# Pairing a minibinder with the strands of a DUF6916 protein

A phenylalanine offers its aromatic ring at one side of the binding site on our target, a DUF6916 family protein from Gammaproteobacteria. The starting design, a 92-residue minibinder, gathers hydrophobic side chains around that ring and lays a strand alongside one of the target's own. All structures and binding effects here are inferred by computation, and none has been observed in an experiment.

Target sequence: MAELPTHAAFESQLNNTFEVQYDPEKPPEILTLKHISEISSIGGGFAGYGMTFVAPLAEGYLMQKQWPMKNDTLGEFSLFLVPGGPKEDSFEYNATLTFKQS

Starting design: DIKEIIEKADKRIIDFIEKFEKENPDEDDGEIKYIRIRIGYKLPEGQIPSFDASIGFQIVFPSKSKKLIEELRELLKEIEKENPELDVEIEV

Predicted starting complex, target first:
Amino acid sequence: MAELPTHAAFESQLNNTFEVQYDPEKPPEILTLKHISEISSIGGGFAGYGMTFVAPLAEGYLMQKQWPMKNDTLGEFSLFLVPGGPKEDSFEYNATLTFKQS
Amino acid sequence: DIKEIIEKADKRIIDFIEKFEKENPDEDDGEIKYIRIRIGYKLPEGQIPSFDASIGFQIVFPSKSKKLIEELRELLKEIEKENPELDVEIEV
């Protein structure tokens, strides 16, 4: 499995788009990175941070899953997305990463 | 409730890895493997995601230990048995 982009890499793409190809016969879902938290230490040499992606409201949503994603700058990677639900103008997805700092 | 269960599972896994590494500092099977553990709530069929119930995380770290990977698989099976509402996966 390829490594995930770093926190700094994701932060560089704040307000930029990520494609999720959920169905090879359909256009990809377009997510925008709207929030990325600072890194917090968790203990045991681990740290974590969270991200919020948004998509336009639609009839469906991406189920909770590790999805293949593509960003023009960061390339291809897989990220576990948890659907957070609809808001007035958008549907939110959360990604919470815990990683080892060593 | 679900948040507490998931947070406890997160801590349990991290503590397990820390303890393993302290007890087995020289484990090296030659190749680094990047381990991903995913824990999330199984949304019952027909329910719509909500912010209060939308909790999940992934743990990503490198390891050179096949033994750790095998022990993590057993720990994750135990967590799933104890918490049938969770979906727990490991990818190496």

That ring is the target's Phe46. Each variant alters the binder and is compared with the working design, the best one so far.

## The pairing strand and its approach loop

What does Val60Lys do on the binder's second strand? Result: predicted binding is greatly reduced. Val60 makes a backbone hydrogen bond with the target's Thr98, whereas the lysine variant yields no reliable bound arrangement. Valine favors strands, and a flexible, charged side chain may sit poorly near the target's hydrophobic Leu4 and Phe99.

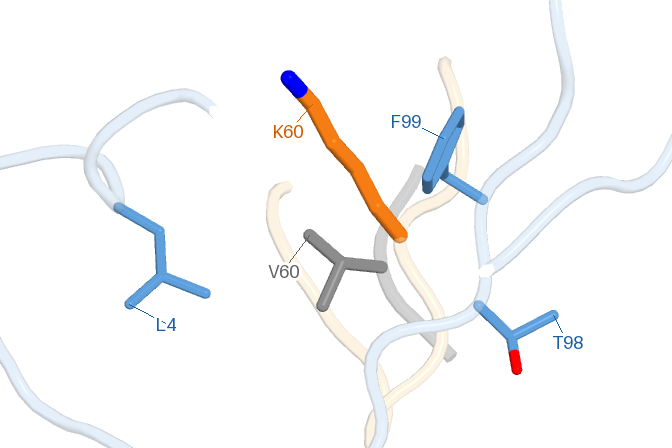
Val60Lys near the target's Leu4, Thr98 and Phe99, with the old side chain in gray, the new one in orange and target residues in blue. These views use one predicted model apiece and draw its polar contacts as dashes; only those that persist from model to model count as bonds in the text.

How does Gln58Tyr fare on the same strand? Result: it is predicted to be harmless, with no clear benefit. Like glutamine, tyrosine lies against the target's Phe80 and Leu97 and keeps the backbone bonds to Thr96 and Thr98. It also reaches the target's Leu4 and hydrogen-bonds to Gln66, but the binder's Arg36 and Arg38 give up contacts in that area, so gains and losses may cancel.

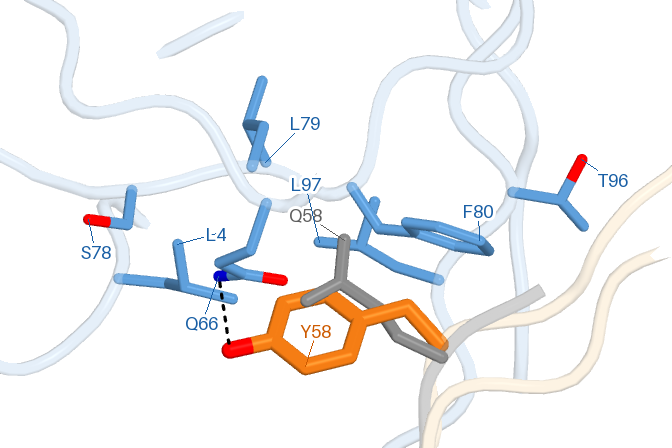
Gln58Tyr among the target's Leu4, Gln66, Phe80 and Leu97.

What about Ser54Ala, in the loop leading into that strand? Result: this variant scores above the working design and replaces it. Serine hydrogen-bonds to the backbone of the target's Pro83 and Gly84. Alanine simply rests on Gly84, while the binder's Phe51 gains contact with the target's Gly85. Perhaps the loop settles better without a hydroxyl to accommodate.

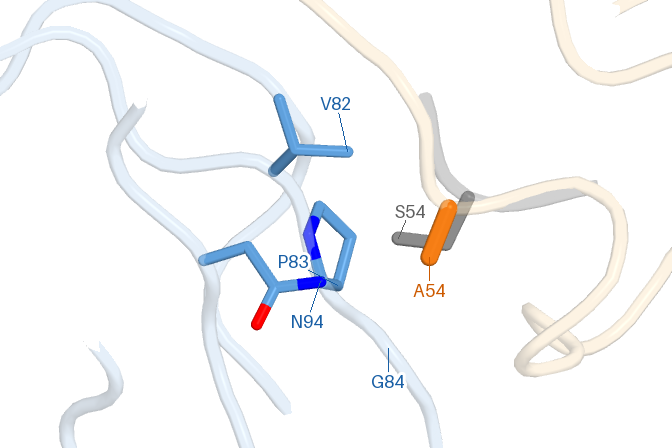
Ser54Ala beside the target's Val82, Pro83, Gly84 and Asn94.

## Where helix and strand meet the target

Does Asp10Glu matter in the first helix? Result: predicted binding is improved, and the change joins Ala54 in the working design. Aspartate only grazes the target's Thr98, but glutamate hydrogen-bonds to it. The extra methylene probably supplies the reach while keeping the same charge.

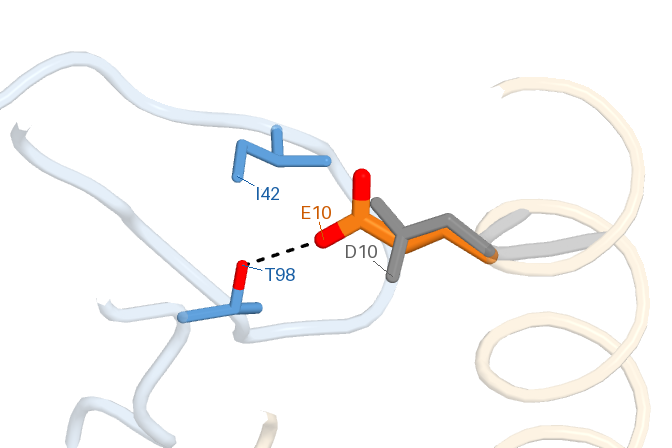
Asp10Glu near the target's Ile42 and Thr98.

What happens with Ile59Thr, back on the pairing strand? Result: it is predicted to be very harmful. Both residues touch the target's Phe46 and Thr98, though elsewhere the binder loses packing against the target's Met1 and Glu3. Threonine retains the branched shape but is smaller and polar, so it likely makes a poorer partner for the aromatic ring.

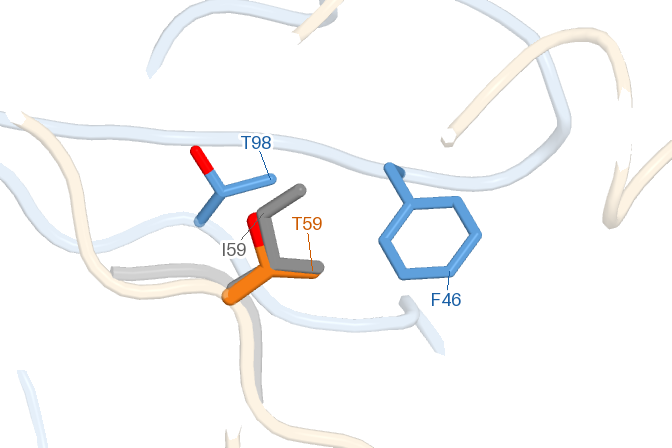
Ile59Thr against the target's Phe46 and Thr98.

## Around the rim

Does Ile32Glu, in a binder loop, make a difference? Result: predicted binding is essentially unchanged. Neither side chain keeps in contact with the target, which may be why adding a charge matters so little.

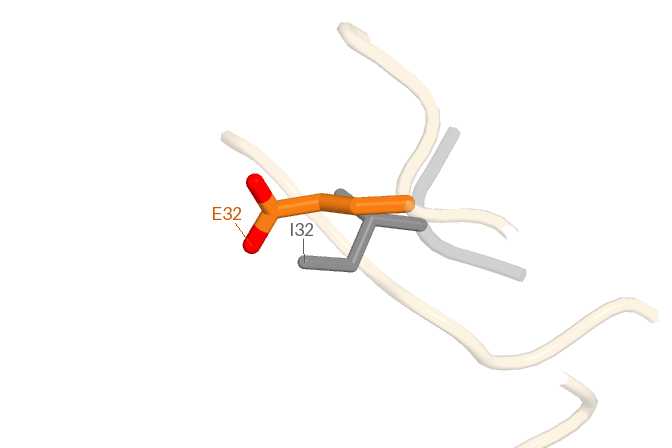
Ile32Glu, with no target residue near enough to be drawn.

And Glu18Asp, in the first helix? Result: it scores level with the working design. Either acid rests against the target's Gly44, so length seems unimportant at this spot.

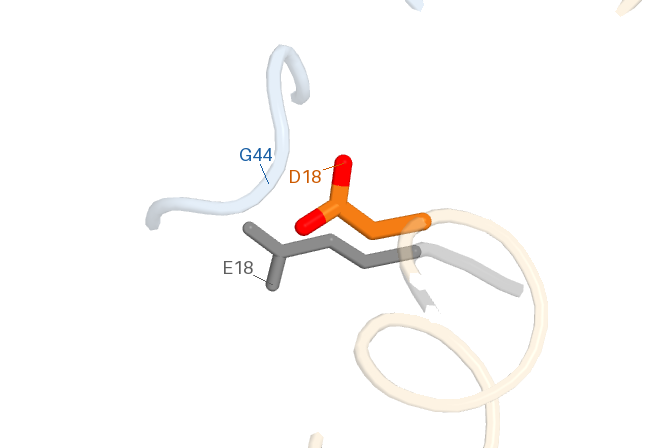
Glu18Asp next to the target's Gly44.

How does Phe57Glu + Val60Ile play out along the pairing strand? Result: the pair is predicted to be harmless but no improvement, and is set aside. Glutamate touches the target's Thr96, as phenylalanine does. Isoleucine keeps the backbone bond to the target's Thr98, adds one to Lys100 and packs against Leu4 and Leu97, while binder contacts with the target's Met1 fade. Unlike lysine, it preserves valine's branched, hydrophobic character, though the two changes could be masking each other.

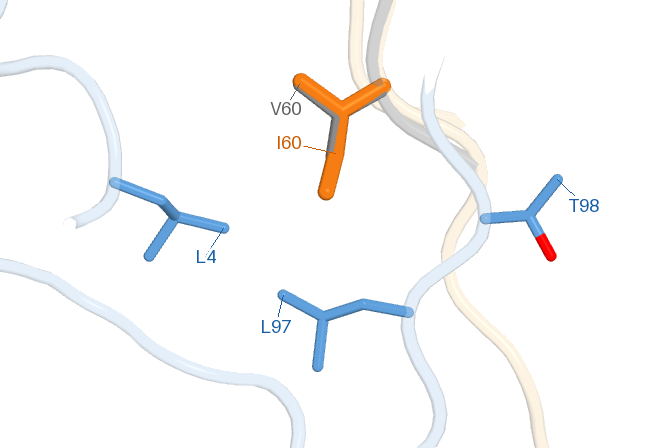
Val60Ile near the target's Leu4, Leu97 and Thr98.

What does Asp52Asn do in the approach loop? Result: the variant is predicted to bind about as well as the working design. Neither residue has a lasting target contact, so the lost charge apparently has little role at the interface.

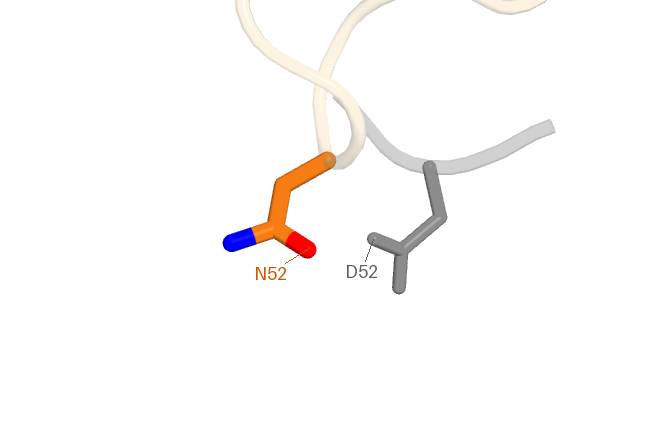
Asp52Asn, with no target residue within drawing range.

## The two phenylalanine patches

What follows from Ile17Val + Phe61Thr, in the first helix and the pairing strand? Result: predicted binding is reduced. Both smaller residues still touch the target's Phe46, but position 61 no longer packs against the target's Lys100. Thinner hydrophobic cover is a plausible cause, though neither change can be blamed individually.

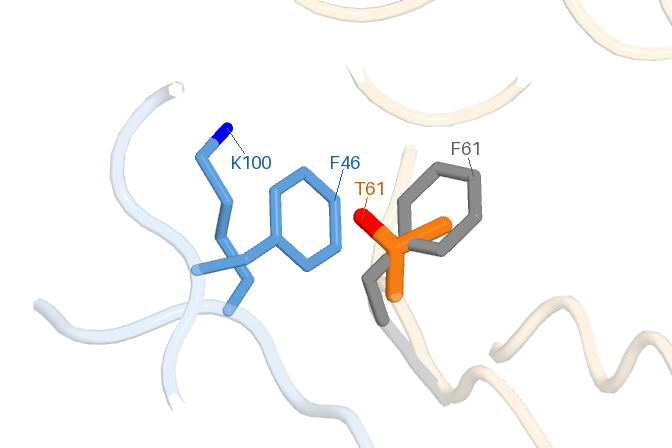
Phe61Thr beside the target's Phe46 and Lys100.

How about Arg38Gln + Phe61Leu, one on each of the first two strands? Result: this variant scores about even with the working design, which stays. Gln38 keeps arginine's contact with the target's Phe80 but drops the hydrogen bond to Gln66, which the binder's Gln58 now engages. Leu61 touches both Phe46 and Lys100 on the target, suggesting that a sizeable aliphatic group can stand in for the ring.

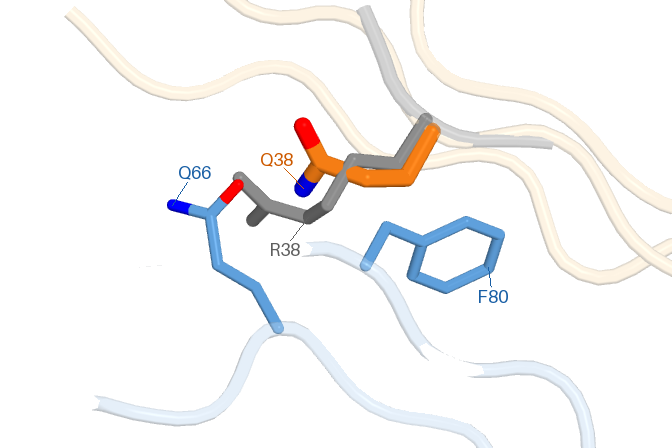
Arg38Gln near the target's Gln66 and Phe80.

What comes of Gly56Phe + Gln58Tyr, at the entrance to the pairing strand? Result: the variant is predicted to bind much worse. Where glycine only brushes the target, phenylalanine presses against its Phe80, Val82 and Asn94 through Thr96. Position 58 loses its backbone bond to the target's Thr96, and the binder's Arg36 lets go of the target's Leu4, Gln66 and Ser78. Tyrosine alone was tolerated in an earlier design, so suspicion falls on Phe56 or on crowding between the two rings.

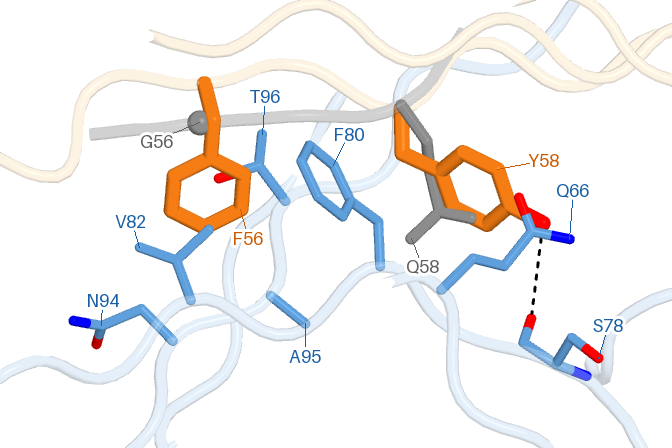
Gly56Phe + Gln58Tyr among the target's Gln66, Phe80, Val82 and Thr96.

## The loop and the neighboring strands

What is the effect of Ile55Ala + Phe57Ile, where loop becomes strand? Result: the pair is predicted to be helpful, and both changes enter the working design. Position 55 still just skims the target's Val82, and position 57 still lies on its Thr96. The gains come elsewhere, as backbone bonds from the binder's Ser50 to the target's Gly84 and from the binder's Val60 to the target's Lys100. Less bulk and a strand-favoring isoleucine may let the backbones align better, but the credit cannot be divided.

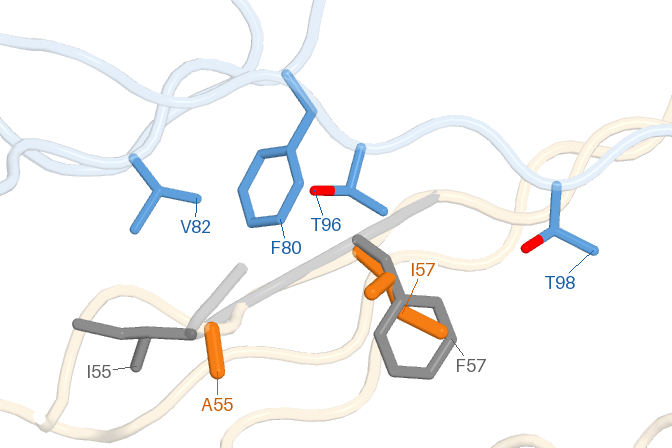
Ile55Ala + Phe57Ile near the target's Phe80, Val82, Thr96 and Thr98.

How does the first strand take Tyr34Gln + Gly40Glu? Result: this variant scores below the working design. Gln34 touches the target's Glu3 but lacks tyrosine's hydrogen bond to it. Glu40 bonds to the target's Gln64 and packs on Phe80, both of which glycine hardly reaches. Meanwhile the binder's Tyr41 loses its backbone bond to Gln64, and its Phe51 takes over from Pro49 against the target's Tyr61 and Pro83. Either the missing tyrosine or this rearrangement could be responsible.

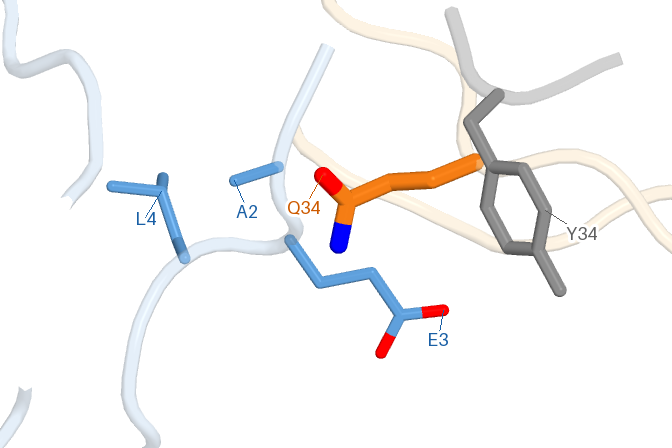
Tyr34Gln beside the target's Ala2, Glu3 and Leu4.

What does Phe51Leu do in the approach loop? Result: predicted binding is about the same, and phenylalanine stays. The ring spreads over the target's Gly84 through Lys87 and Glu92, whereas leucine keeps only the packing and backbone bond at Gly84. The broader footprint seems to add little.

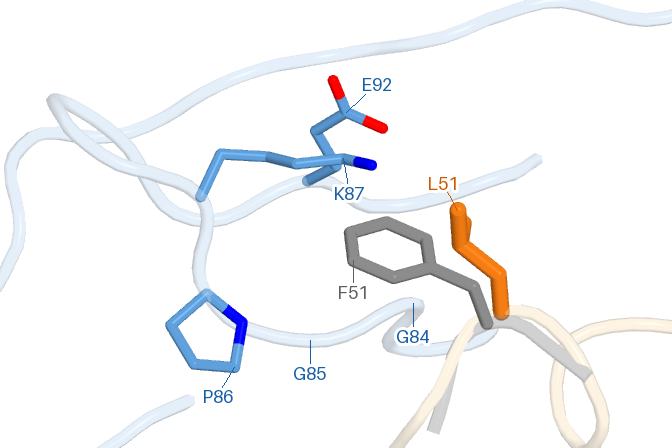
Phe51Leu along the target's Gly84, Gly85, Pro86, Lys87 and Glu92.

And Gln58His, in the pairing strand? Result: it is predicted to be harmful. Histidine retains glutamine's contacts with the target's Gln66, Phe80, Thr96 and Thr98 and adds Leu97. The binder's Arg36, Ser50 and Phe51 lose some contact, but similar losses occur in neutral variants, so the contacts do not explain the drop.

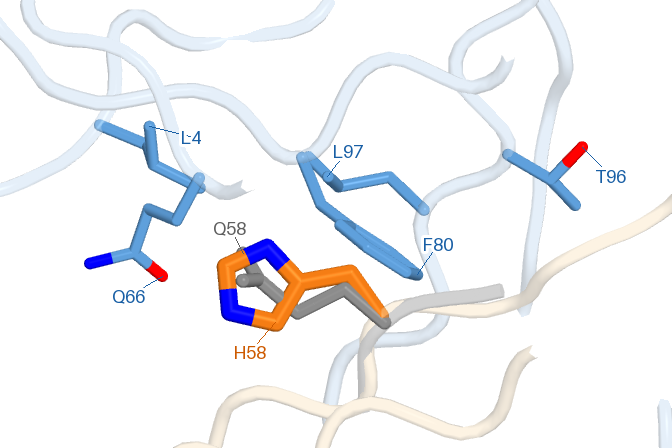
Gln58His among the target's Leu4, Gln66, Phe80, Thr96 and Leu97.

## The whole interface

The best design carries Asp10Glu + Ser54Ala + Ile55Ala + Phe57Ile. It is predicted to bind far better than the starting design, with a confidently modelled interface.

Final design: DIKEIIEKAEKRIIDFIEKFEKENPDEDDGEIKYIRIRIGYKLPEGQIPSFDAAAGIQIVFPSKSKKLIEELRELLKEIEKENPELDVEIEV

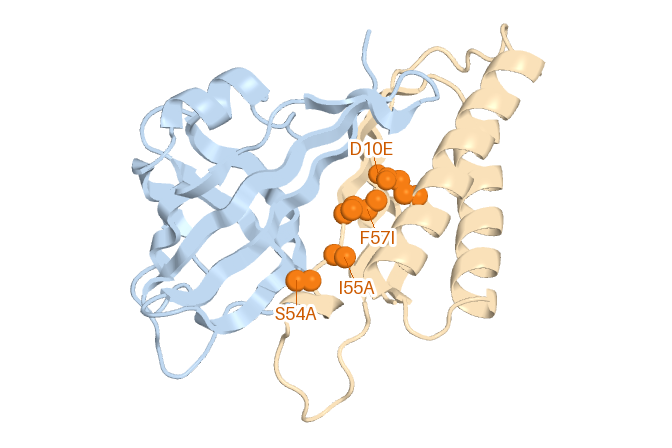
The final complex, with the target in pale blue, the binder in pale orange and side chains that differ from the start as orange spheres.

The predictions favor a binder whose positions 58 and 60 pair through their backbones with the target's Thr96, Thr98 and Lys100. Position 60 suits a branched hydrophobic residue, and 58 suits glutamine or, in one background, tyrosine. The target's Phe46 calls for substantial hydrophobic side chains, supplied by the binder's Ile14, Ile17, Ile59 and Phe61. Glutamate at binder position 10 reaches the target's Thr98, and the approach loop does best with alanine at 54 and with Ala55 and Ile57 together. The binder's Tyr34 and Arg36 hold the target's N-terminus, and its Glu21 forms a salt bridge with the target's Lys100.

The models disfavor lysine at binder position 60, threonine at 59 and histidine at 58. They also argue against shrinking 17 and 61 together, placing rings at both 56 and 58, or combining Gln34 with Glu40. Extra contacts alone are a poor guide on this target, and the predictions favor side chains that leave the backbone pairing intact and keep Phe46 well covered.